# Redesigning a minibinder for a Neisseria Panacea domain

A tryptophan sits in a loop of our target, a Panacea domain-containing protein from Neisseria, offering a broad aromatic ring to pack against. The starting design, a 64-residue minibinder, lays its second helix over this ring and its first along a neighbouring surface. All structures here come from models, and all effects on binding are predicted from those modelled interfaces, not measured.

Target sequence: MPSSIYTLADTILDIQSTALSNLQLQKLTYFCYGIALAKEMKLLNVENPFEAWPLGPVNRDLYFSLRQFQDGSIPRDYIHHLSYVYNHNTYTTEERDVIAETLKKIGHLSAFKLVDLSHLPDSPWDITFKNGAGNGDIIPDHLIRNYFSS

Starting binder: LSKILKLMDKASFEDALLSSNSGSSLSEEDRRTDRRYHRKFFRYMDKNFDGDYDNDRFRRRRRR

A model of the two together, with the target as the first chain:
């Protein structure tokens, strides 16, 4: 079921089982969202959940919820609490499998490598950010879907 | 779909080669780079908050 950003983040932390930083979690939610969207699976219950920031796609709500942890590891219990507060749903086995497959490929990468991956030429971030002119702009879901489907 | 999956596989393969070759030294370098990226990341809102600019050196008009 389409869920909150916190449900997606909690699911990533549960599956990855390693410590993840703020910036890692931002990118992993984006990549999971994009892969799922290419499979006709909407993981998030809002339209256009990501913006183009200098360090890649960012969900604003997740940014503010996690900034207190700085560059440290994100406590899963804190995110799990937020996921319960904002959305009581959980992902189906099929949705969870898509998340797990994505994490198997890139979940171990450092934050800066995930950022670099999100910055590739003609990526949704690149098209939206426009070398700074589009800083903070909404990344349209259709760009994400088309890129990840190609 | 296959394009992005190949790009992801490539990034992970290159990471695995560097980790195996460098051991803890490259891992430490990656941590320093990640800390630098995180400092830039959290600075975003400092640069983009409304109203309170020091406009001598840091003339900032932020767009959202």
């Amino acid at each position: 079921m389409p869920s909150s950003i916190y449900t997606l983040a909690d699911t990533i932390l549960d599956i990855q089982s390693t410590a993840l930083s703020n910036l890692q979690l931002q990118k992993l939610t984006y990549f999971c969202y994009g892969i799922a969207l290419a499979k006709e699976m909407k993981l998030l219950n809002v339209e256009n959940p990501f913006e183009a920031w200098p360090l890649g796609p960012v969900n604003r709500d997740l940014y503010f919820s996690l900034r207190q942890f700085q560059d440290g590891s994100i406590p899963r219990d804190y995110i799990h609490h937020l996921s319960y507060v904002y959305n009581h749903n959980t992902y189906t086995t099929e949705e969870r499998d898509v998340i797990a497959e994505t994490l198997k490929k890139i979940g171990h990468l450092s934050a800066f490598k995930l950022v670099d991956l999100s910055h590739l030429p003609d990526s949704p971030w690149d098209i939206t950010f426009k070398n700074g002119a589009g800083n903070g702009d909404i990344i349209p879901d259709h760009l994400i879907r088309n890129y990840f489907s190609s | 779909l296959s394009k992005i999956l190949k790009l992801m596989d490539k990034a992970s393969f290159e990471d695995a080669l560097l980790s195996s070759n460098s051991g803890s030294s490259l891992s430490e370098e990656d941590r320093r780079t990640d800390r630098r990226y995180h400092r830039k990341f959290f600075r975003y809102m400092d640069k983009n908050f409304d109203g309170d600019y020091d406009n001598d050196r840091f003339r900032r008009r932020r767009r959202r």

Each mutant is built from the running best and compared with it. Swaps are always in the binder.

## L1P and Y44H

This mutant ranks about level with the start. Pro1 loses leucine's contacts with target Lys39, Ser149 and Ser150. On helix 2, His44 still touches target Pro54 but drops tyrosine's packing on Trp53 and hydrogen bond to Asn135. These contacts appear dispensable, though neither swap is kept.

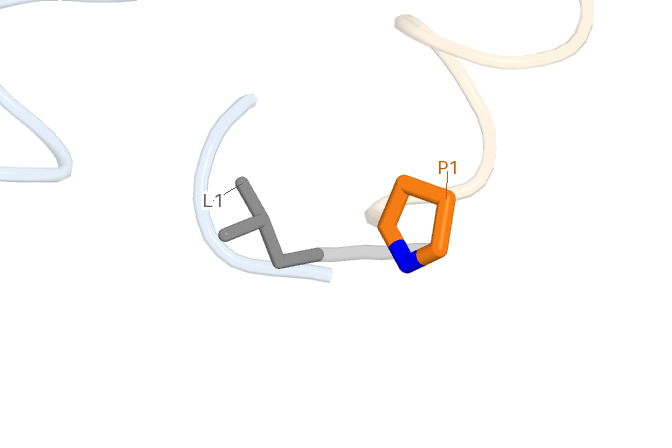
L1P, with the old binder laid onto the new pose, in the usual colours: old side chain gray, new one orange and target residues blue (none is close enough here). Dashes in these pictures mark polar contacts in a single prediction; the text counts only contacts that most of the models share.

## S2L, A11V and F41T

These swaps are predicted to diminish binding. Phe41, on helix 2, packs against target Leu23, Gln26, Trp53, Leu55, Val58 and Tyr63; threonine reaches only Trp53 and Tyr63. A short, polar side chain may underfill this largely hydrophobic patch. Leu2 barely grazes the target, while Val11 gains packing on target Leu109.

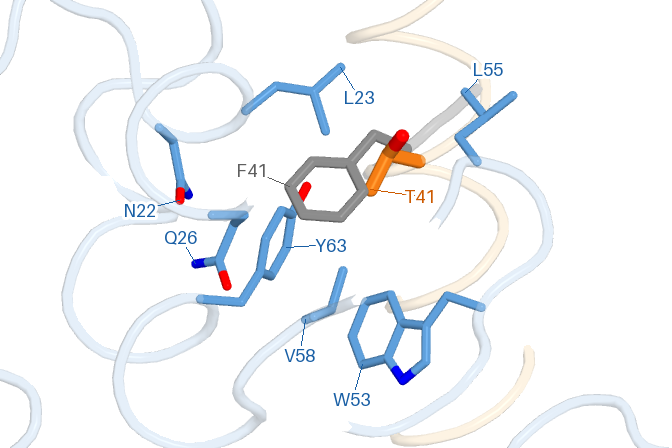
F41T among target Leu23, Trp53, Leu55 and Tyr63.

## L7I and F41P

This pair ranks far lower, and no reliable pose emerges. Binder Leu7 normally rests on target Leu120, and isoleucine is a mild substitute. Proline is the likelier culprit, since it removes Phe41's ring and a backbone hydrogen-bond donor within helix 2.

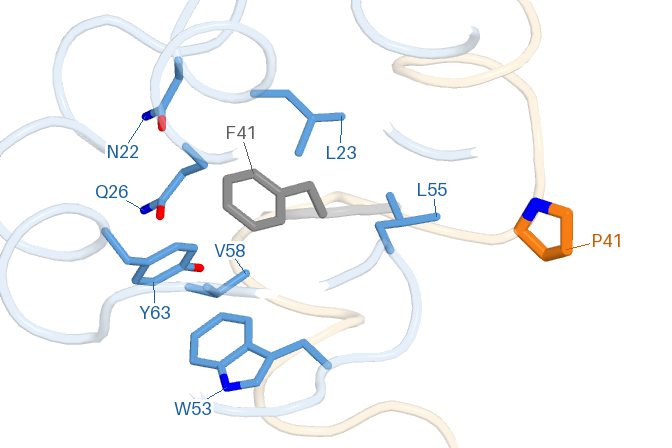
F41P laid onto the earlier design's pose, near target Leu23, Trp53 and Tyr63.

## M8N, D9S and D34S

We expect a much weaker binder here, again without a trustworthy pose. In the running best, Met8 nestles against target Phe31, Ile35 and Ile106, Asp9 pairs with Lys105, and Asp34 hydrogen-bonds to the backbone of Ala111 and Phe112. Losing hydrophobic bulk or either charge could be responsible.

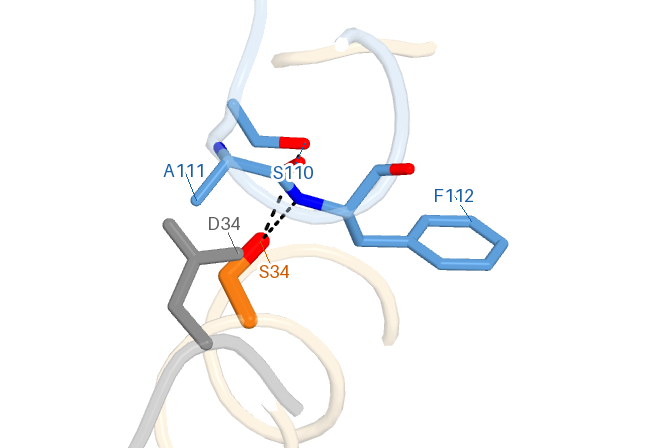
D34S beside target Ser110, Ala111 and Phe112.

## L7A and F41M

Predicted binding is essentially unchanged. Ala7 only brushes target Leu120, while Met41 retains Trp53, Leu55 and Tyr63. Position 41 apparently manages with a flexible hydrophobic chain in place of a ring. The start remains the running best.

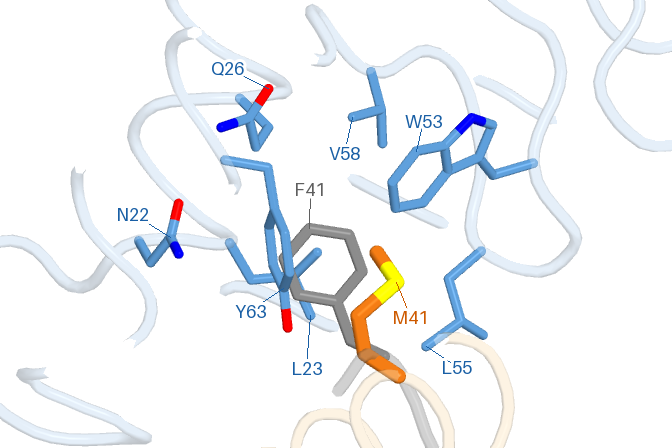
F41M among target Trp53, Leu55 and Tyr63.

## F41L and M45A

Together these are predicted to boost binding, and they become the running best. Leu41 packs against target Leu23, Trp53 and Tyr63. One turn along, Ala45 keeps Trp53 and Tyr63 but gives up methionine's contact with Phe64. Fewer contacts do not explain a gain, though two smaller, helix-friendly residues may seat helix 2 more comfortably.

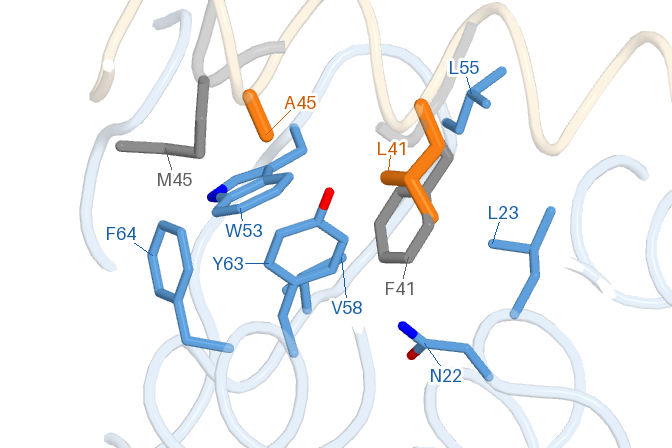
F41L and M45A near target Leu23, Trp53, Tyr63 and Phe64.

## D15A and F58Y

This mutant is expected to reduce affinity sharply. Ala15, on helix 1, loses aspartate's salt bridge to target Lys113 and its packing on Leu109, and the binder's N-terminus also sheds contacts. Position 58 makes no lasting contact with either ring, so the missing charge is the stronger suspect.

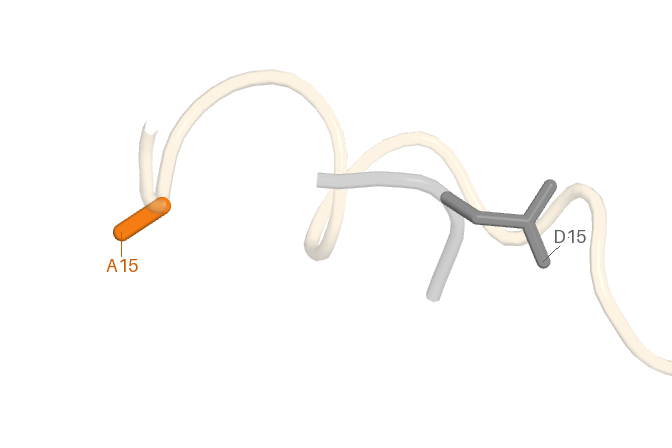
D15A, with the old binder laid onto the new pose and no target residue close enough to draw.

## K3R, I4V and H38E

The ranking barely moves, and the swaps are dropped. Arg3 makes a backbone hydrogen bond with target Ser150, and Val4 retains isoleucine's packing on Tyr147 and Phe148. Glu38 reproduces histidine's hydrogen bonds to target Ser21 and the Leu23 backbone, suggesting that either polar group serves.

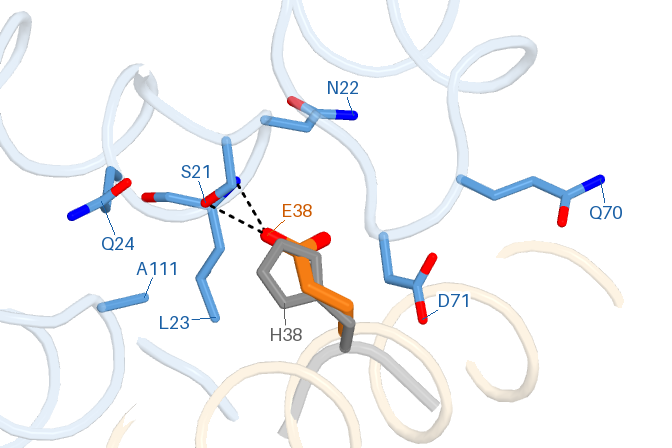
H38E beside target Ser21, Leu23 and Asp71.

## L7I, F42I and Y53W

Expected affinity holds steady, so the running best stands. Ile7 still meets target Leu120, strengthening the earlier case against Pro41. Ile42 keeps target Gln70 but loses Tyr63, and the binder's new Trp53 lacks tyrosine's contact with target Phe64. Neither original ring looks essential.

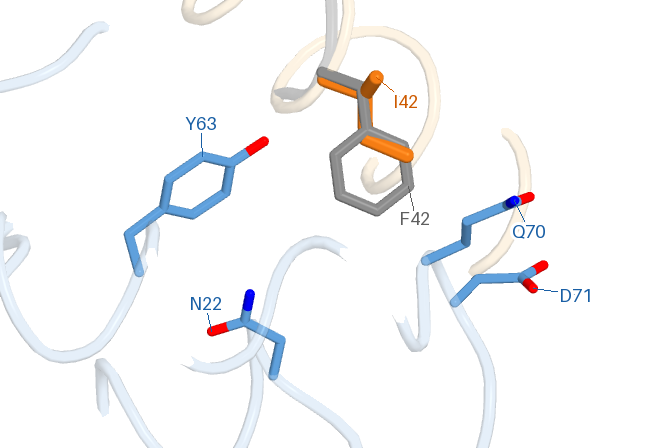
F42I near target Tyr63 and Gln70.

## S12V, F49Y and D54T

This trio ranks about the same and is not retained. Val12 trades a hydrogen bond to the target's Lys105 backbone for packing on His108 and Leu109. Tyr49 preserves phenylalanine's packing and adds hydrogen bonds to target Glu51 and Trp53, while Thr54 loses a salt bridge to Arg67. Gains and losses may cancel.

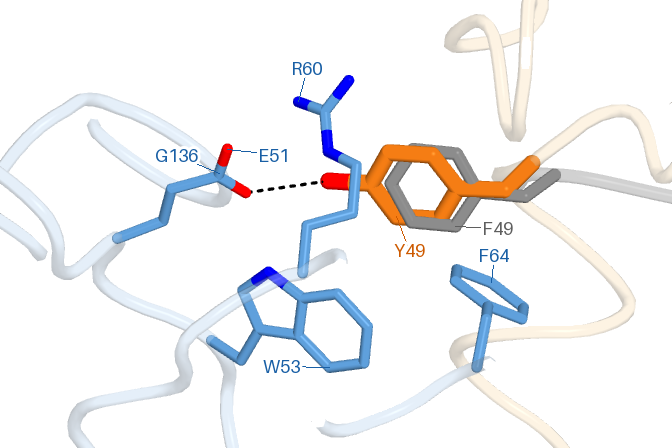
F49Y among target Glu51, Trp53, Arg60 and Phe64.

## D34H and R35Q

A weaker binder is expected. His34 abandons the backbone of target Ala111 and Phe112 for Asp71, while position 35 hardly touches the target either way. Binder Asp15 and Asp30 also lose their salt bridges to target Lys113, though Glu14 gains one. Aspartate, well suited to accepting hydrogen bonds from backbone amides, may hold this region in place.

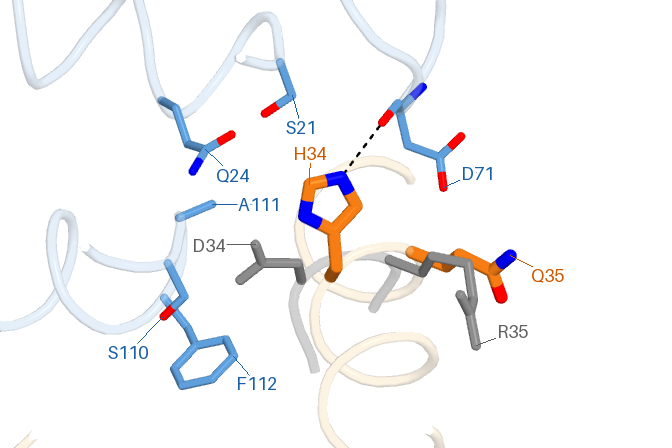
D34H and R35Q near target Asp71, Ala111 and Phe112.

## S2F, K3E and Y44F

These swaps rank lower. Phe2 and Glu3 both contact target Ser150. Phe44 keeps tyrosine's packing but cannot make its hydrogen bond to target Asn135. The His44 mutant lost that bond without apparent cost, so the contacts leave this decline unexplained.

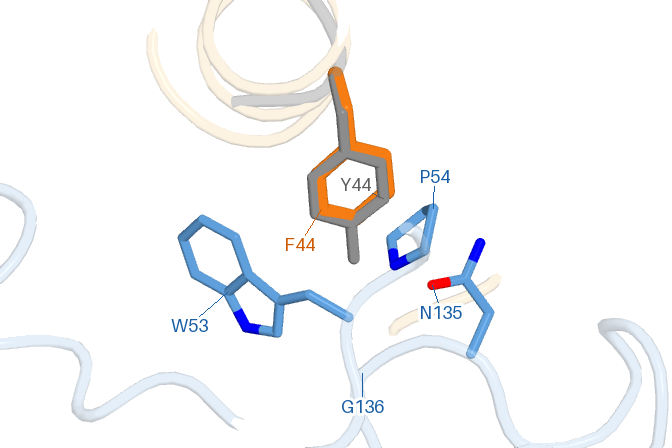
Y44F beside target Trp53, Pro54 and Asn135.

## Y37W, D46E and Y53E

No real change in binding is predicted, and none of these carries forward. Trp37 covers the same hydrophobic patch as tyrosine: target Leu23, Leu55, Phe112 and Val115. Glu46 loses a salt bridge to target Arg67 and Glu53 leaves Phe64, suggesting both contacts are optional.

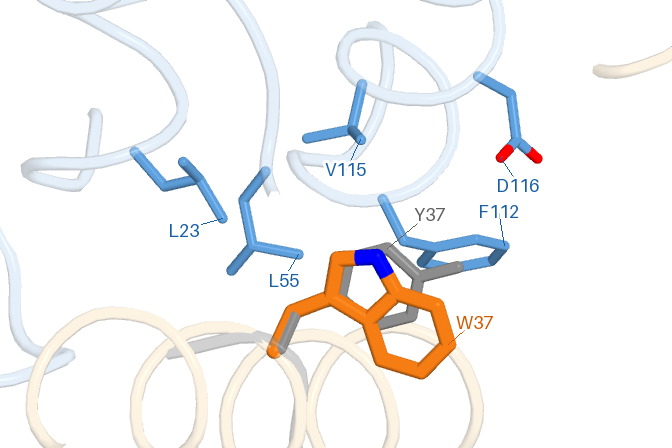
Y37W against target Leu23, Leu55, Phe112 and Val115.

## L1Q, D9N and D46S

This combination is expected to reduce affinity. Gln1 loses leucine's contacts, while Asn9 and Ser46 turn salt bridges with target Lys105 and Arg67 into hydrogen bonds. Since comparable losses at positions 1 and 46 were tolerated earlier, suspicion falls on position 9.

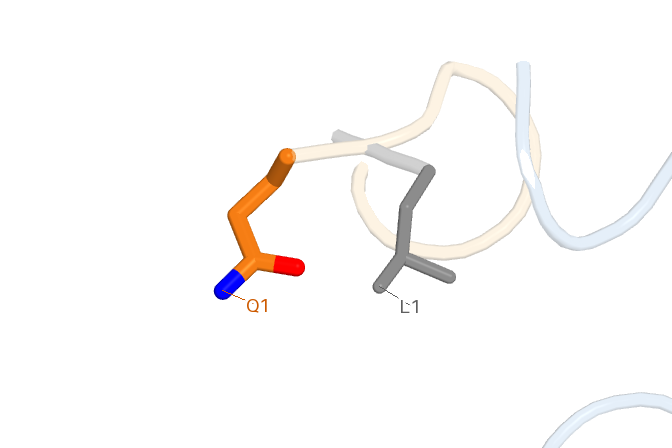
L1Q, with the old binder laid onto the new pose and no target residue within drawing range.

## L1V, K3M and D9E

Here the swaps are predicted to diminish binding. Val1 only skims target Lys39, and Met3 gains packing on Phe148. Glu9 keeps the negative charge yet loses the bridge to target Lys105, hinting that aspartate's shorter reach matters too.

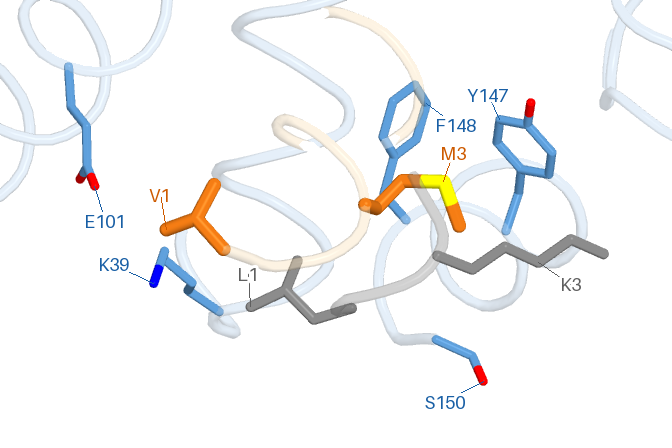
L1V and K3M, with the old binder laid onto the new pose, near target Lys39, Phe148 and Ser150.

## L18E, N48R and N55F

This mutant is expected to enhance affinity and becomes the running best. All three positions previously had little or no target contact. Glu18 now forms a salt bridge with target Lys113, and Arg48 forms one with Glu51 despite sitting near the like-charged Arg60. On helix 3, Phe55 packs against target Tyr86. Extending the interface plausibly helps, though no single swap can take the credit.

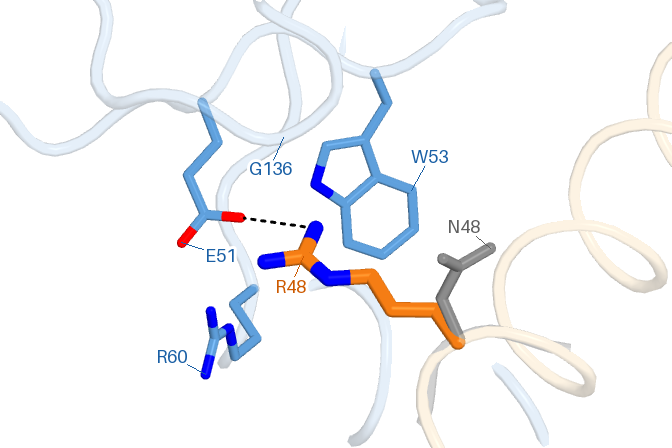
N48R among target Glu51, Trp53, Arg60 and Gly136.

## What this target wants

The best design overall carries L18E, F41L, M45A, N48R and N55F. It ranks far higher than the start, and its interface is confidently modelled.

Final binder: LSKILKLMDKASFEDALESSNSGSSLSEEDRRTDRRYHRKLFRYADKRFDGDYDFDRFRRRRRR

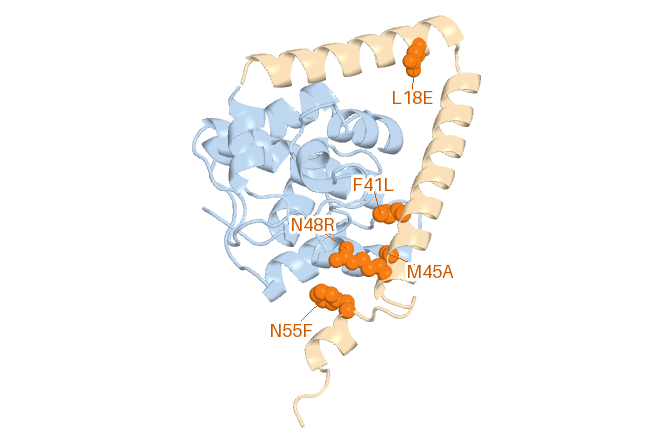
The final complex, with the target pale blue, the binder pale orange and the changed side chains as orange spheres.

The predictions favor a hydrophobic face on helix 2. Against target Trp53 and Tyr63, that means leucine at binder position 41 paired with alanine at 45. Tyrosine or tryptophan suits position 37, an aromatic ring fits at 49, and 38 accepts histidine or glutamate. Elsewhere, binder Met8 covers the patch around target Phe31, and Phe55 reaches Tyr86.

They also favor well-placed charges: binder Asp15, Glu18 and Asp30 around target Lys113, Asp9 at Lys105, Arg48 at Glu51, and Asp34 against the backbone of Ala111 and Phe112.

The changes to avoid are threonine or proline at 41, and replacing Met8, Asp9, Asp15 or Asp34. Each appeared only in lower-ranking mutants, but always alongside other swaps, so the individual blame remains an inference.